# Reading the interface between a minibinder and an ABC transporter ATPase

The surface covered by this binder is a patchwork of helices, loops and strands, with charged and oily side chains lying close together. It belongs to an ABC transporter ATPase from Lewinellaceae, and the sequence here may be just one domain of that protein.

Target sequence: MSSSLNQLVSESRIWIYGAERALTSEETTYIKTKLQEFVSNWVSHRRELKAAADILHNRFIVIAVDETQAEASGCSIDGSVHFLQGLGAEMGIDFFNRMRFSYRDAQGDIHTVSREEFKELYRSGKLENDSIVFDPLVKELGELRQIFERPLEDSWHSRMV

Starting minibinder: MRRRRRRRRRLLESLLRLLISQLRIIAYMRRSGGESEAQRRRNREILEQIIEMLEEAIEELRR

Structure prediction before any mutation:
């Protein structure tokens, strides 16, 4: 039985790490298995963290902690980065470039592009003020549920075009 | 004019949070000693993008 983000309260602290491309179903399944293993052993000051993780849209790793019982320490966060660094190296995936931007096209398909490409999409009209973009900087699980996807004009992404 | 300045400031604050988040990740990688040659090159390119975006943010505040 795998952990689920649905089991944690809305105030749970989160971190989102986006892959540079869409991942295959096989890659996604493997990542979910490894995330479950990681969170089941994840600790802060020798106490287990009440945590969950998932991968959304075959692209976005989400790690969440309900900090009401034990708070994630700097060492705990370092451990999660180290884990993802190793996983990424194993799979040939870069989870750590936040200077790439993800959006939905007119068909609803998700794309991840460089800032230069993002600006050109806007200049040409392929990306519009009401186009949906993904915000990896949401801080709490409740925000993930409500504003992870939002119009470009309502997001910090409007500064990138 | 005040609404535009507040909106601009909030958007710039979000931009700075993004850039700080990226810098923190790079710092973690360097502290761990886990940077490959390819990752060092990629991180250098990202740092150059961060500098450019910060310069743009500063220029935006001067308008």
């Amino acid at each position: 039985m795998s952990s689920s983000l649905n089991q944690l309260v809305s105030e749970s602290r989160i971190w989102i790490y986006g892959a540079e491309r869409a991942l295959t179903s096989e890659e996604t399944t493997y990542i979910k298995t490894k995330l479950q293993e990681f969170v089941s052993n994840w600790v802060s000051h020798r106490r287990e963290l009440k945590a969950a993780a998932d991968i959304l849209h075959n692209r976005f790793i989400v790690i969440a902690v309900d900090e009401t019982q034990a708070e994630a320490s700097g060492c705990s966060i370092d451990g999660s980065v180290h884990f993802l660094q190793g996983l990424g190296a194993e799979m040939g995936i870069d989870f750590f470039n936040r200077m790439r931007f993800s959006y939905r096209d007119a068909q609803g398909d998700i794309h991840t592009v460089s800032r230069e490409e993002f600006k050109e999409l806007y200049r040409s009209g392929k990306l519009e003020n009401d186009s949906i973009v993904f915000d990896p900087l949401v801080k709490e699980l409740g925000e993930l549920r409500q504003i992870f996807e939002r119009p470009l004009e309502d997001s910090w992404h409007s500064r990138m075009v | 004019m005040r609404r535009r300045r507040r909106r601009r400031r909030r958007l710039l604050e979000s931009l700075l949070r993004l850039l700080i988040s990226q810098l923190r990740i790079i710092a973690y990688m360097r502290r761990s000693g886990g940077e490959s040659e390819a990752q060092r090159r990629r991180n250098r390119e990202i740092l150059e993008q961060i500098i450019e975006m910060l310069e743009e943010a500063i220029e935006e505040l001067r308008r």

The binder has 63 residues, forming two helices joined by a loop. Each round makes several replacements in the incumbent, the best design so far, and is judged against it. All structures and outcomes are computed predictions, untested by experiment. Target residues are always called the target's; the others are the binder's.

## Helix 1 and its neighbours

Q: What is the expected effect of L18G/I25V/R31H on binding?

A: Little or none is expected, and the starting design remains the incumbent. All three replacements lie in helix 1. G18 gives up most of leucine's packing against target R98 and L137, and H31 loses the salt bridge to target D78. V25 stays hydrophobic, keeping target F96 and adding target Y17. New contacts from R7 and R8 may offset the losses.

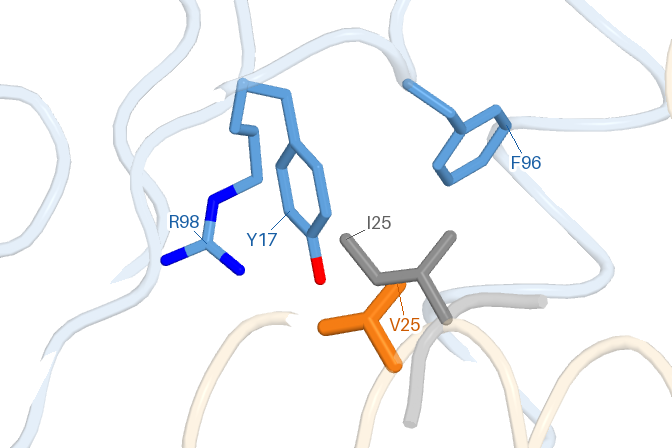
I25V is shown near target Y17, F96 and R98, with the old side chain gray, the new one orange and the target's residues blue. Each close-up shows one of several predicted models, with close polar atoms joined by dashes; only those that persist from model to model count as bonds in the text.

Q: If I introduce S14A/M29L/S32H, what happens to binding?

A: Predicted binding stays about level, so nothing carries forward. Along helix 1, A14 rests against target W156 as serine does, suggesting that the hydroxyl is dispensable. L29 takes over methionine's contact with target Q85, and neither residue at position 32 steadily engages the target.

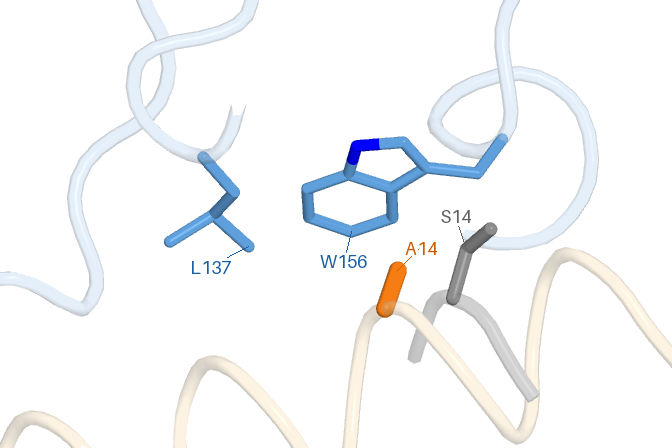
S14A is shown with target L137 and W156.

Q: Should I expect I25Q/R31N/Q49I to leave binding intact, or change it?

A: Expect a change for the worse; the incumbent stays. Q25 still meets target F96 and adds target R98, but a polar amide is probably a poorer partner for an aromatic ring. N31 loses the salt bridge to target D78. On helix 2, I49 keeps contact with target M99 while neighbouring I50 loses it.

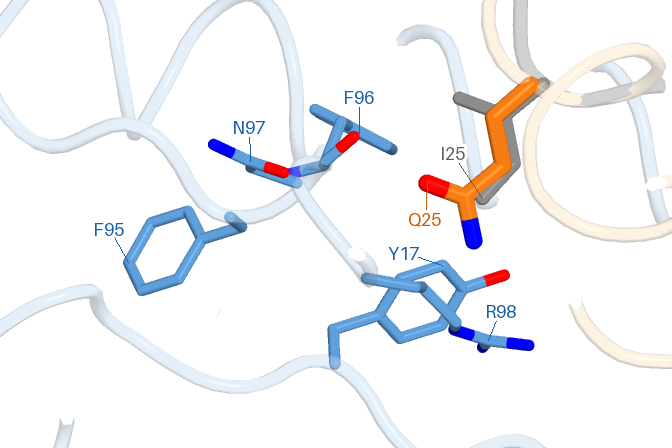
I25Q is shown with target Y17, F95, F96, N97 and R98.

## Around the target's F96–M99 loop

Q: How is Q22M/I25T/R31L expected to affect binding?

A: It is expected to diminish binding greatly and is set aside. The variant cannot be placed reliably, so its contacts are unknown. In the incumbent, Q22 on helix 1 hydrogen-bonds to the backbone of target F96 and leans on target R98. Methionine cannot donate that bond, which is one possible cause.

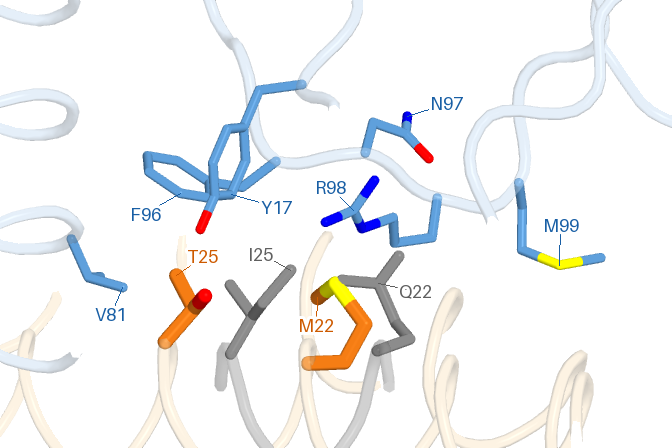
I25T and Q22M are shown with target Y17, V81, F96, N97, R98 and M99.

Q: What happens to binding with Q22Y/R31N/R42N?

A: Predicted binding falls sharply, and the incumbent holds. No trustworthy complex emerges. Tyrosine may be too bulky for the place Q22 occupies, and neutral asparagines cannot reproduce the salt bridges from R31 to target D78 and from R42, on helix 2, to target D94.

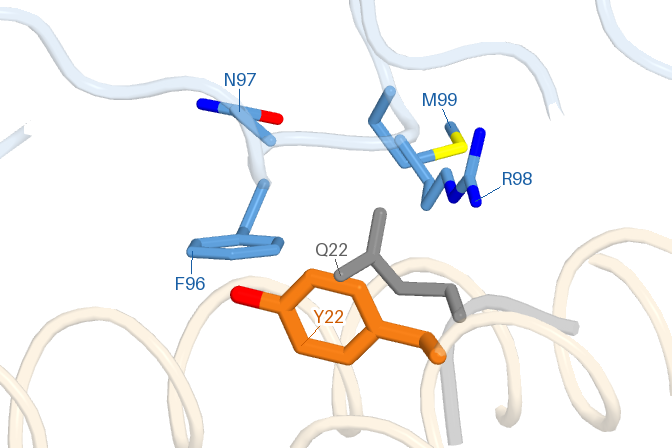
Q22Y is shown with target F96, N97, R98 and M99.

Q: Would I25Y/Y28W/I50L preserve binding or alter it?

A: It alters predicted binding much for the worse and is dropped. In the incumbent, I25 meets target F96, Y28 lies against target D78 and V81, and I50 touches target M99. Enlarging two neighbours on helix 1 could crowd the interface, but there is no dependable structure to confirm this.

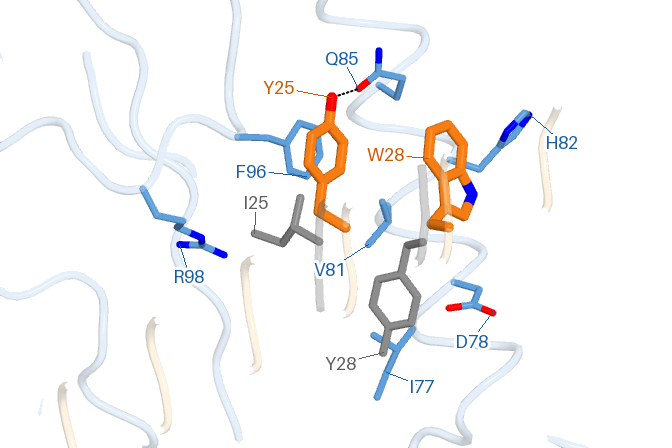
Y28W and I25Y are shown with target I77, D78, V81, H82, Q85, F96 and R98.

Q: What effect should I25S/Q49M/E60D have?

A: It is expected to weaken binding, so the incumbent stays. On helix 2, M49 reaches beyond target M99 to target F101 and R115, and D60 preserves the salt bridge to target R159. However, little S25 loses target F96, the binder shifts, and L18 parts from target R98. Extra packing in one place apparently fails to repay losses elsewhere.

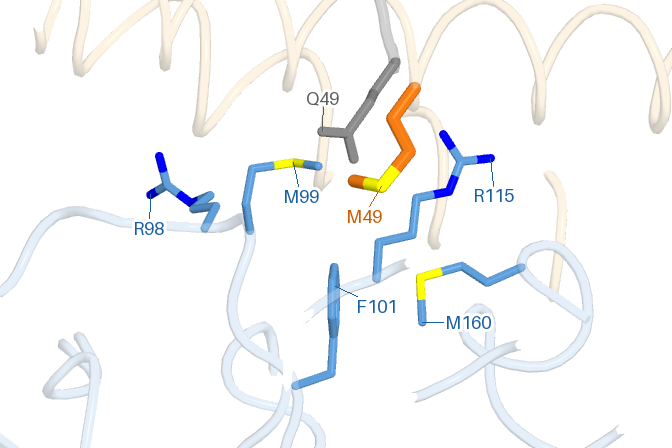
Q49M is shown with target R98, M99, F101, R115 and M160, with the old binder laid onto the new pose.

Q: Suppose I make R42I/I46D. What does binding do?

A: It decreases in the prediction, and neither helix 2 replacement is kept. I42 loses the salt bridge to target D94. D46 still touches target M99 but loses isoleucine's contact with target N97. Removing a positive charge and adding a negative one probably suits the neighbourhood of that target aspartate poorly.

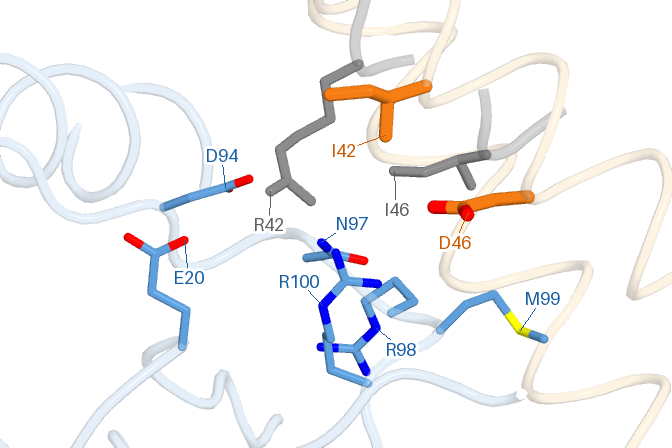
I46D and R42I are shown with target E20, D94, N97, R98, M99 and R100.

Q: Does Q22V/I46H/E56D leave binding as it is, or change it?

A: The predicted change is much for the worse, and the incumbent stands. The variant's placement is uncertain, leaving only chemical inference. Valine cannot make the side-chain hydrogen bond of Q22, histidine may fit awkwardly against target N97 and M99, and aspartate has less reach toward target R115.

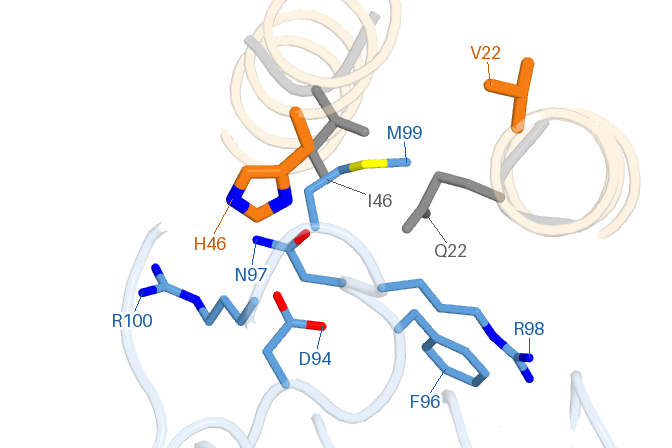
I46H and Q22V are shown with target D94, F96, N97, R98, M99 and R100, with the variant laid onto the earlier design's pose.

## The rim of the interface and the face of helix 2

Q: What is the expected effect of R17Q/E35L/Q39V?

A: Binding is expected to be about the same, so the incumbent remains. On helix 1, R17 sits near the similarly charged target K139, whereas neutral Q17 packs against it. Loop residue L35 only grazes target Q85, and V39 on helix 2 loses a similarly faint contact. Removing the apparent repulsion brings no net gain in this combination.

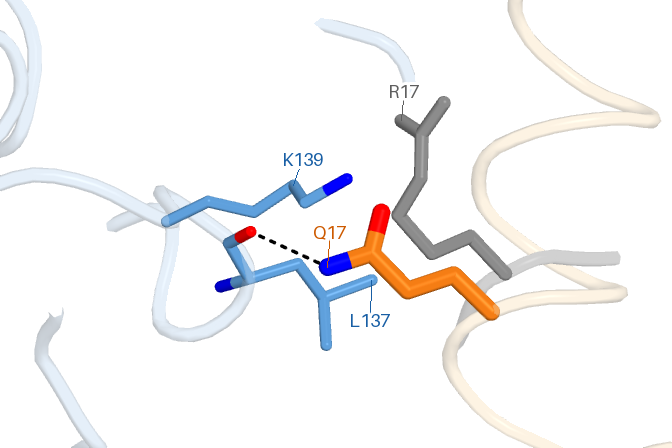
R17Q is shown with target L137 and K139.

Q: If I introduce L16R/L19Y/Q49D, how does binding respond?

A: Modelled binding decreases, and the variant is discarded. Positions 16 and 19 on helix 1 make no lasting target contact before or after. D49 loses glutamine's packing against target M99, plausibly because a short, charged side chain suits methionine poorly. Farther along helix 2, M53 loses target M160 and E56 its salt bridge to target R115.

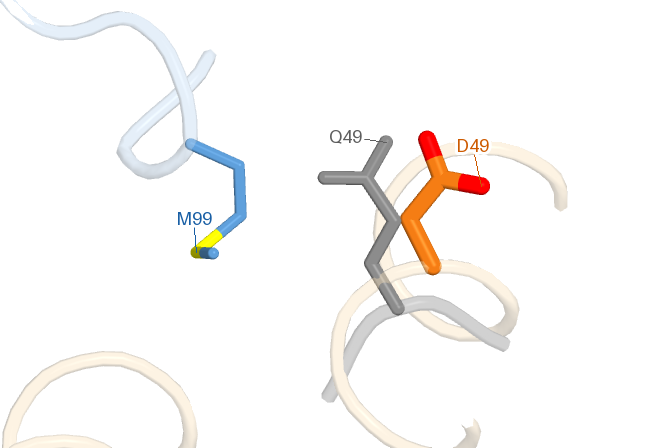
Q49D is shown with target M99.

Q: Should L19K/Q22T/I50S leave binding intact, or change it?

A: Expect a large change for the worse; the incumbent stays. No reliable bound arrangement is found. Threonine can hydrogen-bond but may be too short to reach the target backbone as Q22 does, while serine removes the hydrophobic bulk that I50 offers target M99.

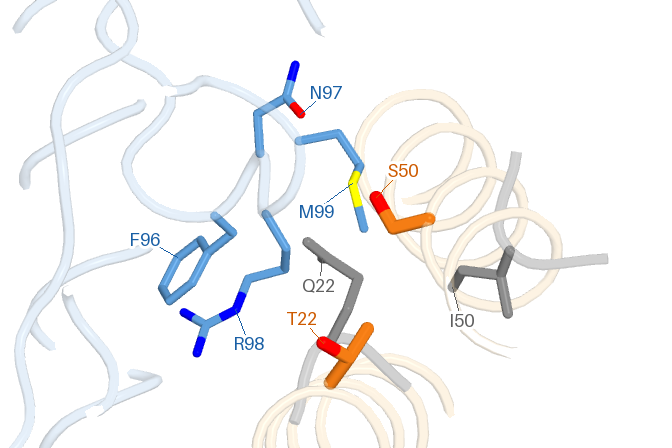
Q22T and I50S are shown with target F96, N97, R98 and M99.

Q: How is R10V/I46N expected to affect binding?

A: It is expected to enhance binding, and this variant becomes the incumbent. N46 keeps the packing against target M99 and turns a simple contact with target N97 into a hydrogen bond. Position 10 on helix 1 has no steady partner either way, so N46 is the likelier contributor, though it is not tested alone. The gain comes despite M29 losing target Q85 and E56 losing its bridge to target R115.

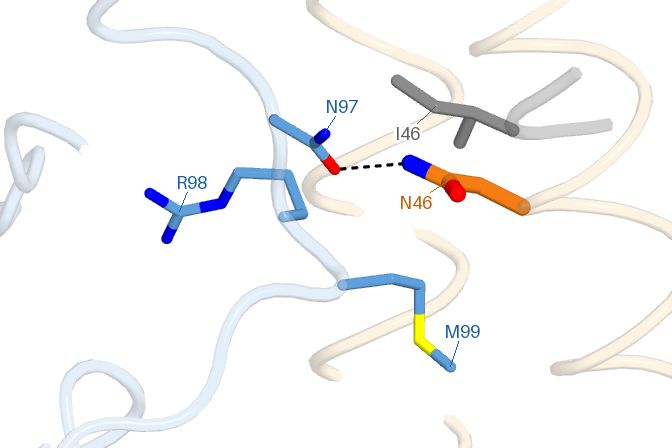
I46N is shown with target N97, R98 and M99.

## The target helices at either end of the site

Q: What happens to binding if I add S14D/L15D/I50V?

A: Predicted binding decreases, so none is adopted. On helix 1, D15 forms a salt bridge with target R159, where leucine only brushes target M160. But D14 places a charge against target W156, and the smaller V50 scarcely reaches target M99. Those costs may outweigh the new charge pair.

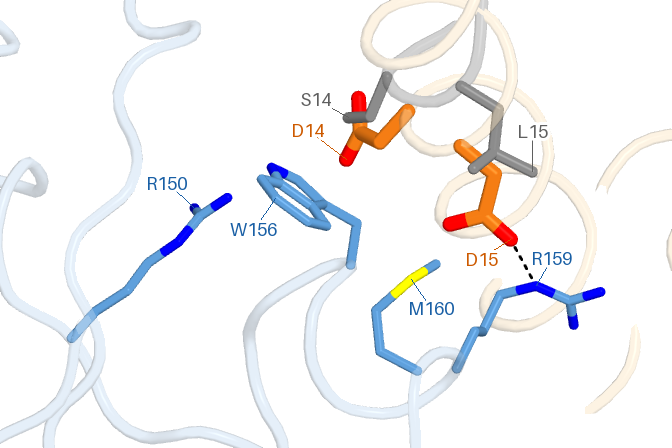
S14D and L15D are shown with target R150, W156, R159 and M160.

Q: Would S21Q/R24H/S32H preserve binding or alter it?

A: It alters predicted binding for the better, and all three helix 1 replacements carry forward. Q21 retains serine's hydrogen bond to target R98. R24 lies near the positive target R13, whereas H24 packs against target I77 and hydrogen-bonds to target D78. Trading repulsion for a specific contact plausibly helps. H32 has no steady partner, while R17 gains a hydrogen bond to the backbone of target L137.

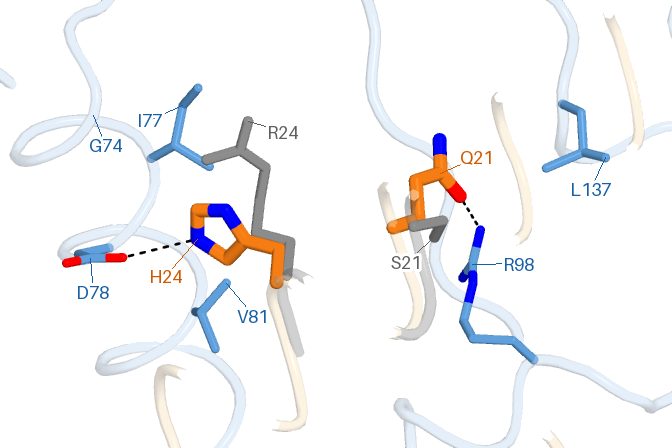
R24H and S21Q are shown with target G74, I77, D78, V81, R98 and L137.

Q: What effect should L11Y/M29L/I50F have?

A: It is expected to strengthen binding, giving a new incumbent. Early in helix 1, Y11 keeps leucine's contacts with target W156 and R159 and extends to target M160. L29 meets target Q85, whereas M29 in the outgoing incumbent meets target F96. F50 stays against target M99. The broader aromatic faces may cover the target's methionines better, although the credit cannot be divided.

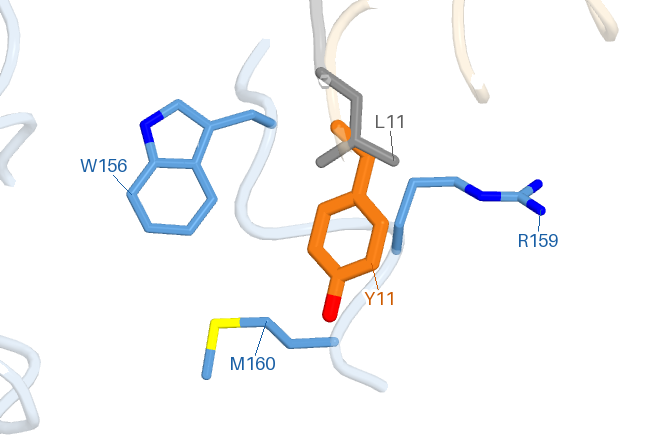
L11Y is shown with target W156, R159 and M160.

Q: Suppose I make Y11W/I25Q/E52Q. What does binding do?

A: Computed binding decreases, and the incumbent holds. W11 touches the same target residues as tyrosine. Q25 gains a hydrogen bond to target Q85 and keeps target F96, but loses target V81. On helix 2, neutral Q52 gives up a salt bridge to target R115, as does E56. Both reduced hydrophobic packing and lost charge pairing may contribute.

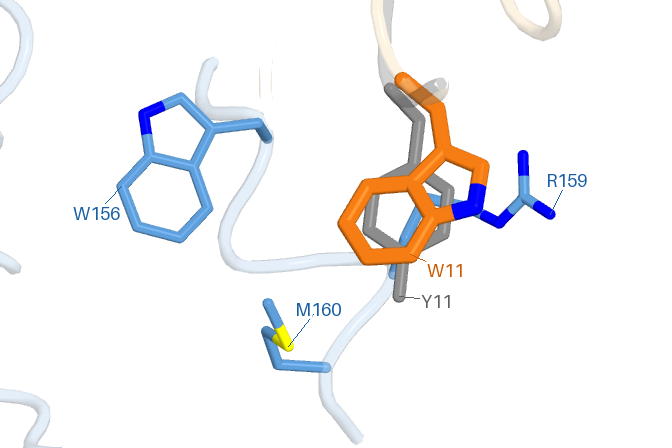
Y11W is shown with target W156, R159 and M160.

Q: Should I expect Y28H/S36T to leave binding intact, or change it?

A: Expect it to stay roughly intact; the incumbent is retained. Like tyrosine, H28 lies against target D78, V81 and H82, but its hydrogen bond moves from target H82 to target D78. H24 meanwhile loses target I77 and D78, so the changes may cancel. Loop position 36 has no steady target contact in either form.

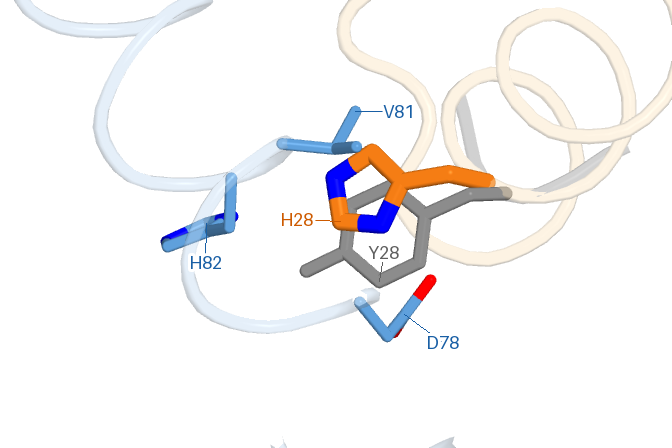
Y28H is shown with target D78, V81 and H82.

## The whole interface

The best design carries R10V/L11Y/S21Q/R24H/M29L/S32H/I46N/I50F. It is predicted to bind far better than the start, and its interface is modelled with confidence.

Final sequence: MRRRRRRRRVYLESLLRLLIQQLHIIAYLRRHGGESEAQRRRNRENLEQFIEMLEEAIEELRR

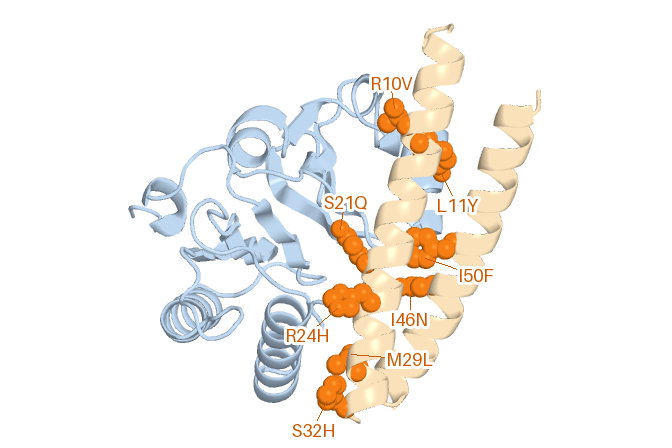
The final complex is shown with the target pale blue, the binder pale orange and the side chains that differ from the start as orange spheres.

At the centre, the predictions favor amides that hydrogen-bond to the target's loop: Q22 to the backbone of target F96 and R98, Q21 to target R98, and N46 to target N97. Beside them, they favor a compact hydrophobic residue at position 25, isoleucine or perhaps valine, while Q49, F50 and M53 surround target M99.

Toward the ends, they favor rings: Y11 against target W156, R159 and M160, H24 against target I77 and D78, and tyrosine or histidine at position 28. Position 14 appears to suit a small, neutral side chain. The best design also pairs R31 and R42 with target D78 and D94, E52 and E56 with target R115, and E60 with target R159, though not every bridge seems essential.

The predictions argue most strongly against replacing Q22, since every round that does so fares far worse. They also disfavor polar or bulky residues at 25, aspartate at 14, 46 or 49, smaller side chains at 50, and losing R42. Because every replacement comes with others, each of these preferences is an inference from combinations.